# Reading a minibinder interface, mutation by mutation

The target was a DUF2203 domain-containing protein from Rubrobacteraceae, possibly a single domain of it. Its site was a helical surface mixing leucines and tyrosines with small and charged residues.

Target sequence: MPNVSPSGGRGRRMEPPFEKLFTVEEANALLPKLTELLAEVAVRRDALRQRAPQVEPALRASLFNGGGRPASEYGVEAYRLYLAVDGVRSLGIVLRDLDSGLVDFPHLREGRVVFLCWRPPEERITHWHELDAGYAGRRPL

Starting minibinder, 74 residues: QITAEEFAQEILRAFLKQMEEKGKEDLKKEVERKAKKAKNASEKFKFLYEFAQKNPDYMDAFNLYFTLYILSIL

Predicted structure:
């Protein structure tokens, strides 16, 4: 289901997409908390993936039978993963990749918005990239 | 691909249908109204989950669709 092309042009002035812009110091201060949150995400993600082949067929059959099944531990754990991910999002941080823990912090650099780029187990923020460049295009601070 | 908003909407639809079948029209209107106030899928999921926590008859519908959403992004 496509809705908007990722490469769509923006030739007009737009409102800033981010409510919070981090300094390098602010982002570094969050890394211990972020490391804990991402470790929880990884543990919960792996547990859910390991069980998914046993659970998914029954869930899809329930969908076609038009009713929900009784609450299950898998559903509770799925929501706990969501809460861990939402914990990262609520800090104003963009979580790019559940597997690596790659995150981007919105940051003002020389008058324009960029991303500070970090992933575990990097000790500190050491790189940035343009909004459209991604991890592969990141540059040293 | 099915978006987080579409999954949140499916949960809401299932809740509203269950309320309709049980004759709970006032509750249906209230839940529909509150769900429309959510600014994004995350706020809608939170509202629906908290509602199901307080109203356990709806938790199975929440778990079904929410788990399918999570599986779609694993």
């Amino acid at each position: 289901m496509p809705n908007v092309s990722p490469s769509g042009g923006r030739g007009r002035r737009m409102e800033p997409p981010f409510e919070k812009l981090f300094t390098v110091e602010e982002a570094n201060a969050l890394l211990p908390k972020l490391t804990e949150l991402l470790a929880e995400v990884a543990v919960r993600r792996d547990a859910l993936r390991q069980r998914a082949p046993q659970v998914e067929p029954a869930l899809r059959a329930s969908l076609f039978n038009g009713g929900g099944r009784p609450a299950s531990e898998y559903g509770v754990e799925a929501y706990r993963l969501y809460l861990a991910v939402d914990g990262v999002r609520s800090l104003g941080i963009v979580l790019r990749d559940l597997d690596s823990g790659l995150v981007d912090f919105p940051h003002l650099r020389e008058g324009r918005v960029v991303f500070l780029c970090w992933r575990p187990p990097e000790e500190r923020i050491t790189h940035w990239h343009e909004l459209d460049a991604g991890y592969a295009g990141r540059r040293p601070l | 691909q099915i978006t987080a908003e579409e999954f949140a909407q499916e949960i809401l639809r299932a809740f509203l249908k269950q309320m309709e079948e049980k004759g709970k029209e006032d509750l249906k209107k209230e839940v529909e109204r509150k769900a429309k106030k959510a600014k994004n899928a995350s706020e809608k999921f939170k509202f629906l989950y908290e509602f199901a926590q307080k109203n356990p008859d709806y938790m199975d519908a929440f778990n079904l669709y929410f788990t399918l959403y999570i599986l779609s992004i694993l």

The binder met this surface mainly through its third and fourth helices. A script chose the mutations, and each trial was compared with the parent sequence, the best design up to that point. All structures and binding outcomes here were predictions, with no experimental measurements behind them.

## Along the fourth helix

Trial 1 put proline in place of binder Asn63, which rested on target Gly75, and leucine in place of Ile73, which grazed target Leu98. Adding these mutations was predicted to make binding far weaker. No reliable bound arrangement emerged. Proline cannot donate a backbone hydrogen bond and may have distorted the helix, though it was not tested alone.

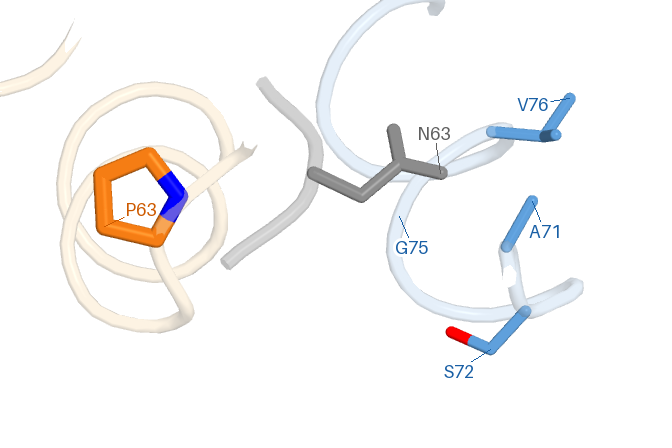
Proline in place of Asn63, overlaid on the earlier pose near target Ser72, Gly75 and Val76, with the old side chain gray, the new orange and target residues blue. Each close-up shows one of several predicted models, with close polar atoms joined by dashes; the discussion ignores those that don't recur across predictions.

Trial 2 placed leucine at binder Tyr69, which brushed target Tyr82, and alanine at Leu71, which lay against target Ala52, Glu56 and Tyr74. The variant's predicted engagement faded sharply, and its placement was again uncertain. Shortening Leu71 probably removed useful packing, although losing the ring at 69 may also have mattered.

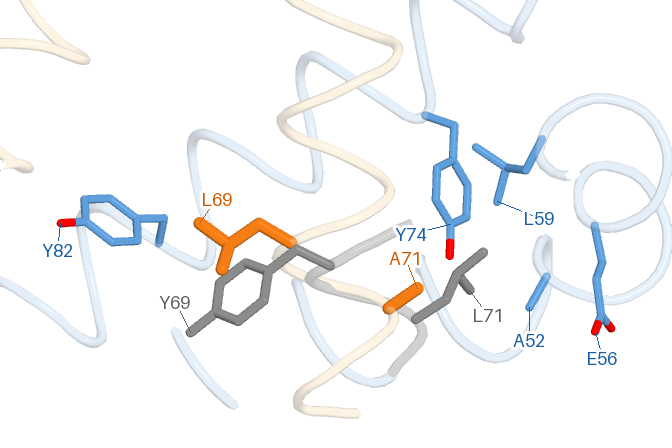
Leucine in place of Tyr69 and alanine in place of Leu71, with target Ala52, Glu56, Tyr74 and Tyr82.

## Around the target's tyrosines

Trial 3 put valine in place of binder Phe45, which leaned on target Tyr82, and serine in place of Met59, which had no lasting target contact. Predicted affinity fell. Valine still reached Tyr82, but binder Ser42 lost its hydrogen bond to that tyrosine, and binder Tyr65 and Leu68 left target Leu63. The smaller side chains may have let the binder shift.

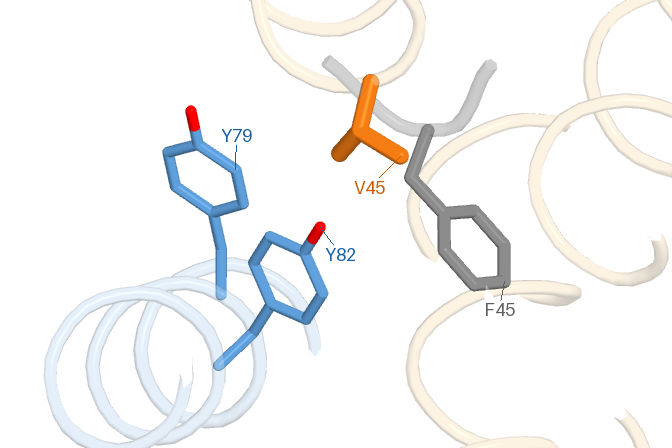
Valine in place of Phe45, with target Tyr79 and Tyr82.

Trial 4 introduced threonine in place of binder Ser42, the hydrogen-bond partner of target Tyr82, and alanine in place of Thr67, which touched target Leu59 and Tyr74. The pair was predicted to make binding tighter, and both entered the parent sequence. Thr42 hydrogen-bonded to and nestled against target Tyr82 and Asp86. Ala67 kept the old contacts, while binder Leu71 gained target Leu59. Threonine's extra methyl may have improved the fit, and alanine favors helices and avoids burying a hydroxyl. Either could have driven the gain.

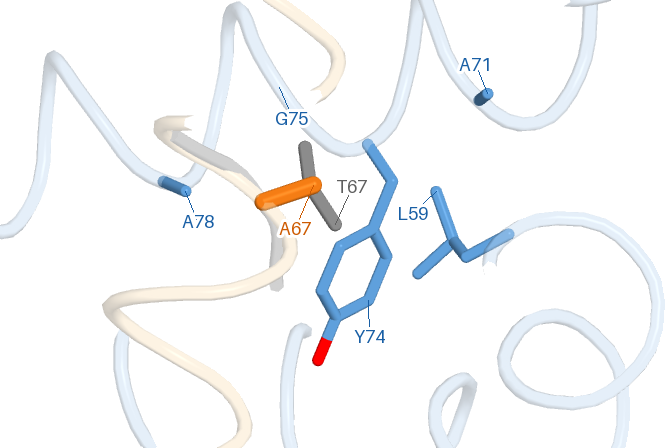
Alanine in place of Thr67, with target Leu59, Tyr74, Gly75 and Ala78.

Trial 5 combined valine in place of binder Phe45, on target Tyr82, with leucine in place of Asn63, now against target Ser72 and Gly75. Modelled engagement faded. Val45 added target Tyr79 and Leu63 added target Val76, but binder Asp60 lost a hydrogen bond to target Ser72, and binder Tyr69 left Tyr82. Valine had now featured in both this setback and trial 3, suggesting that the ring at 45 mattered.

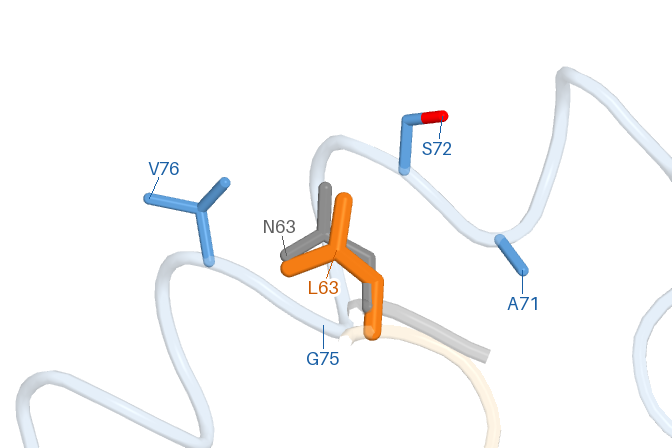
Leucine in place of Asn63, with target Ser72, Gly75 and Val76.

Trial 6 put tyrosine in place of binder Phe62, which touched target Tyr79, and proline in place of the terminal Leu74, which lay on target Leu48 and Arg49. Computed affinity dropped. The new tyrosine kept its contact, but proline found no stable partner, binder Ala67 and Leu68 lost target Leu59 and Leu63 respectively, and the Asp60 hydrogen bond disappeared. Losing a terminal anchor was a plausible cause.

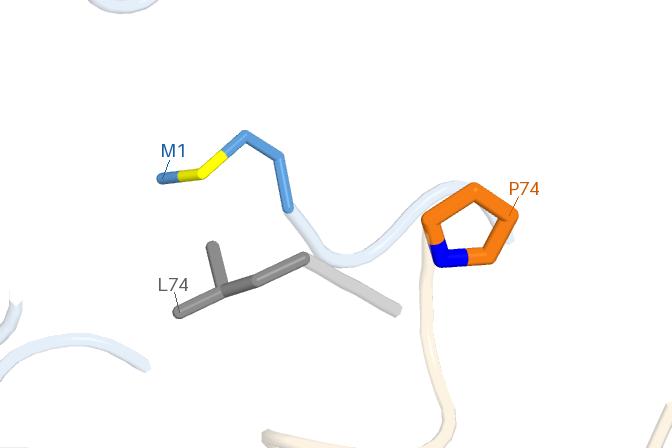
Proline in place of Leu74, with the old binder overlaid on the new pose and target Met1 drawn.

Trial 7 tested methionine in place of binder Phe66, which covered target Ala78, Tyr79 and Tyr82, and phenylalanine in place of Tyr69, also on Tyr82. These mutations were expected to tighten binding, and both were carried forward. Met66 kept Ala78 and Tyr79 but released Tyr82, where Phe69 stayed and binder Thr42 gained a backbone hydrogen bond. Flexible methionine and a ring without a hydroxyl may have let the helices settle more comfortably, though their contributions were not separated.

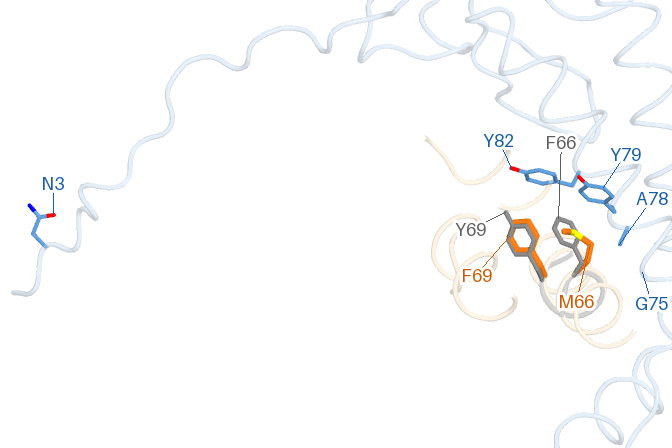
Methionine in place of Phe66 and phenylalanine in place of Tyr69, with target Ala78, Tyr79 and Tyr82.

## The target's leucines and the binder's tip

Trial 8 put glutamate in place of binder Asp57, which had no regular target partner, and tyrosine in place of Leu64, which touched target Leu59 and Ser62. Engagement likely remained steady, so the parent stayed. Tyr64 lay on target Leu59 and Leu63, while binder Leu68 lost the latter, apparently an even trade. A new hydrogen bond from binder Asn63 to the target's Val76 backbone brought no evident benefit.

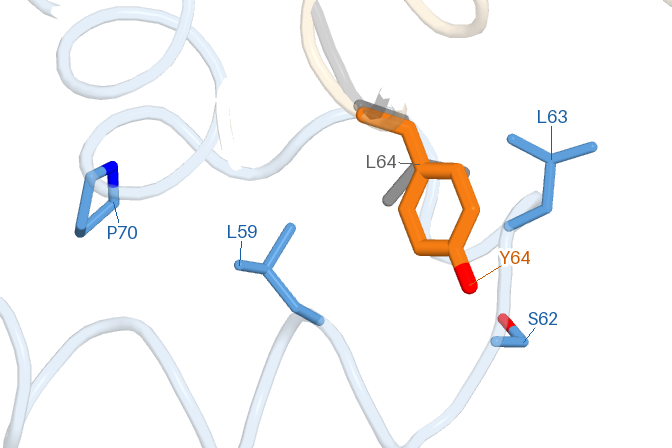
Tyrosine in place of Leu64, with target Leu59, Ser62 and Leu63.

Trial 9 paired the same tyrosine with arginine in place of binder Lys17, away from the interface. Predicted affinity stayed about where it was. Tyr64 again took over target Leu63 from binder Leu68, and arginine preserved the charge without engaging the target.

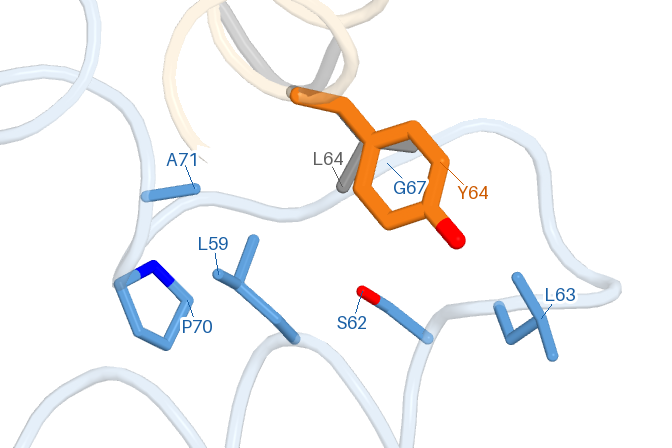
Tyrosine in place of Leu64, near target Leu59, Leu63 and Pro70.

Trial 10 placed leucine at binder Phe45, on target Tyr82, and glutamine at Leu74, on target Leu48 and Arg49. The combination was predicted to weaken binding. Leu45 still met Tyr82, but glutamine only skimmed target Tyr74. Despite new contacts elsewhere, binder Thr42 lost its backbone hydrogen bond and Leu64 left target Leu59 and Ser62. Polar glutamine probably suited the nonpolar patch poorly, and the missing ring may have added to the cost.

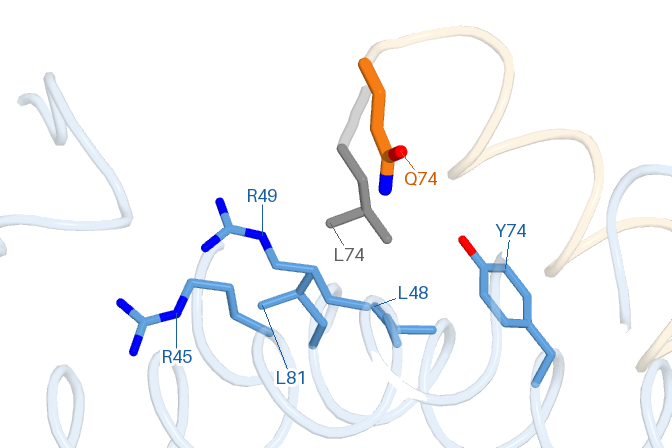
Glutamine in place of Leu74, with target Leu48, Arg49 and Tyr74.

Trial 11 joined tyrosine in place of binder Leu64, on target Leu59 and Ser62, with arginine in place of Leu68, on target Leu59 and Leu63. Modelled engagement held about level. Arginine only grazed Leu59, but Tyr64 covered both leucines, perhaps compensating. The Asn63 hydrogen bond reappeared, and binder Leu74 formed one through its backbone to target Arg49.

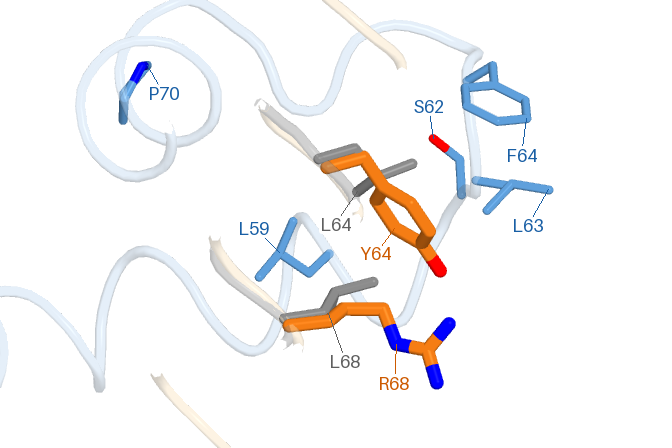
Tyrosine in place of Leu64 and arginine in place of Leu68, with target Leu59, Ser62 and Leu63.

## The helix center and the margins

Trial 12 put proline in place of binder Ala4, in faint contact with target Tyr82, and alanine in place of Asn63, on target Ser72 and Gly75. Computed affinity was essentially unchanged. Both positions kept their contacts, while binder Lys46, Tyr49 and Met66 gained target Leu83, Val76 and Tyr82, respectively. The asparagine's amide seemed dispensable.

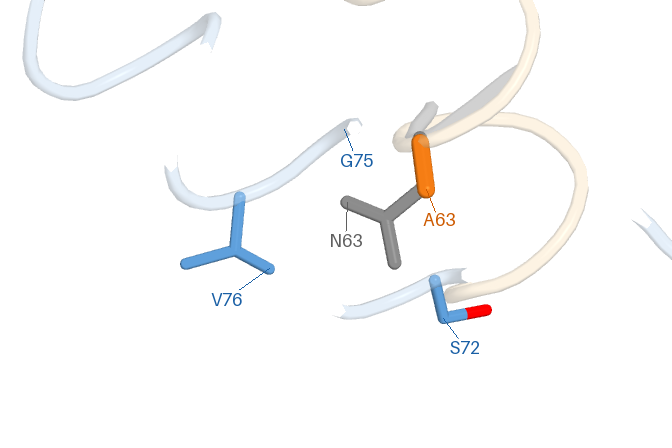
Alanine in place of Asn63, with target Ser72, Gly75 and Val76.

Trial 13 combined glutamate in place of binder Lys24, a loop residue clear of the target, with tyrosine in place of Leu64, on target Leu59 and Ser62. Binding was expected to be little different. The contact changes of trial 8 recurred, and the reversed charge was probably too remote to matter.

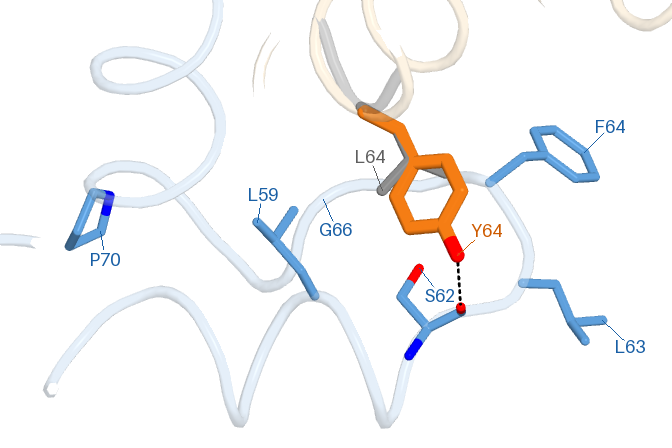
Tyrosine in place of Leu64, beside target Leu59, Leu63 and Phe64.

Trial 14 put arginine in place of binder Leu71, which touched target Ala52, Glu56, Leu59 and Tyr74, and tryptophan in place of Leu74, on target Leu48 and Arg49. Predicted engagement diminished. Arginine formed a salt bridge with Glu56 but gave up the leucine's packing, and tryptophan moved to target Leu81 and Leu98. Binder Thr42 lost its backbone hydrogen bond, and Leu64 left target Leu59. The new interactions apparently could not replace the fit of the original leucines.

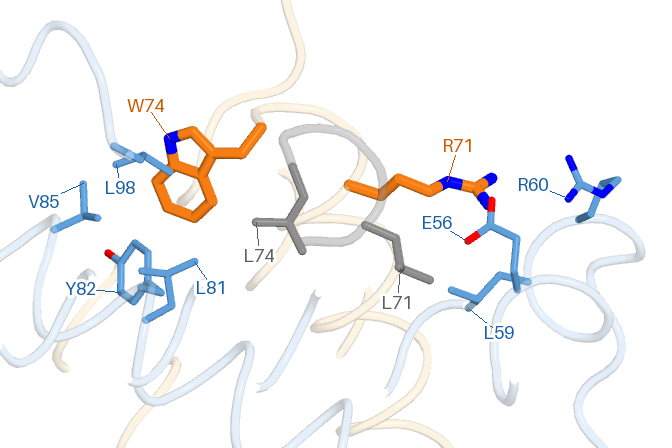
Arginine in place of Leu71 and tryptophan in place of Leu74, with target Glu56, Leu81 and Leu98.

Trial 15 tested tyrosine in place of binder Leu12, outside the interface, with alanine in place of Asn63, on target Ser72 and Gly75. Predicted affinity stayed much the same. Alanine retained those contacts, binder Lys46 and Tyr49 gained their trial 12 partners, and binder Ile70 reached target Tyr82. A small side chain again seemed sufficient at 63.

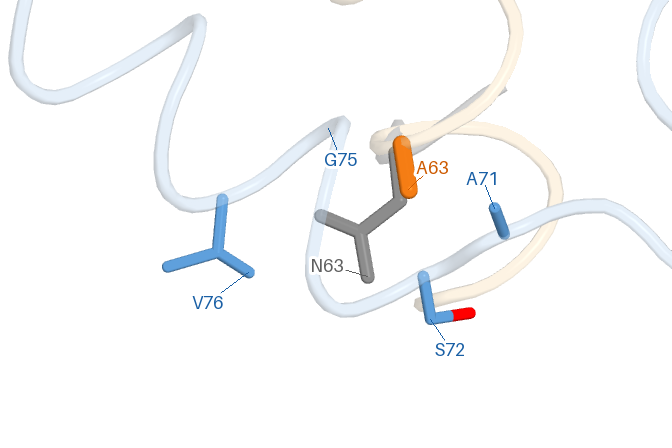
Alanine in place of Asn63, near target Ala71, Ser72 and Gly75.

Trial 16 put leucine in place of binder Glu32, which had no persistent target contact, and tyrosine in place of Leu64, on target Leu59 and Ser62. The pair made no appreciable difference to predicted binding. Leu32 stayed off the target, and Tyr64 once more replaced binder Leu68 at target Leu63, apparently without net gain.

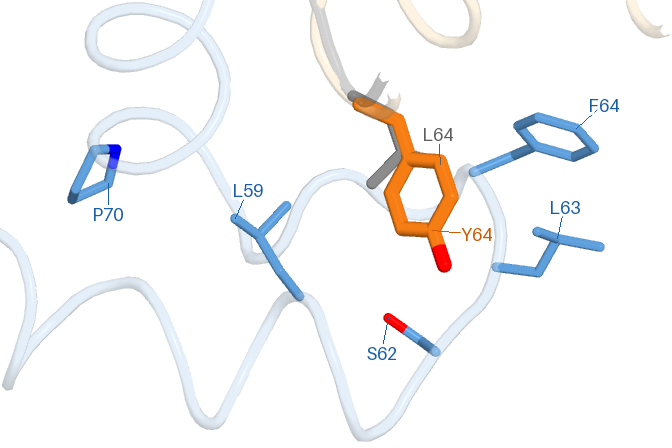
Tyrosine in place of Leu64, among target Leu59, Ser62 and Leu63.

## The interface as a whole

The best design came from trial 7 and carried Thr42, Met66, Ala67 and Phe69. It was predicted to bind far better than the starting sequence, with a confidently modelled interface.

Final sequence: QITAEEFAQEILRAFLKQMEEKGKEDLKKEVERKAKKAKNATEKFKFLYEFAQKNPDYMDAFNLYMALFILSIL

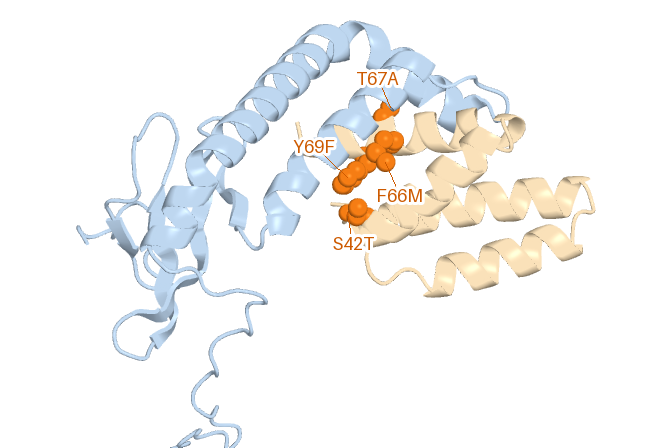
The final complex, with the target pale blue, the binder pale orange and side chains differing from the start as orange spheres.

The predictions favored a largely nonpolar binder face, though paired mutations left individual credit uncertain. Around target Tyr82, they favored phenylalanines at binder positions 45 and 69, with threonine at 42 also hydrogen-bonding to target Asp86. Along the fourth helix, they favored flexible methionine at 66 against target Ala78 and Tyr79, and small alanine at 67 against target Leu59 and Tyr74. Leucines at binder 71 and 74 held the tip against the surface around target Leu48, Arg49 and Ala52.

Binder position 63 accepted asparagine or alanine, and 64 accepted leucine or tyrosine, the latter even alongside arginine at 68. The predictions argued against proline within the fourth helix, smaller aliphatic residues at 45, and the tested replacements for either tip leucine. Extra contacts, even a salt bridge, were no guarantee of tighter predicted binding.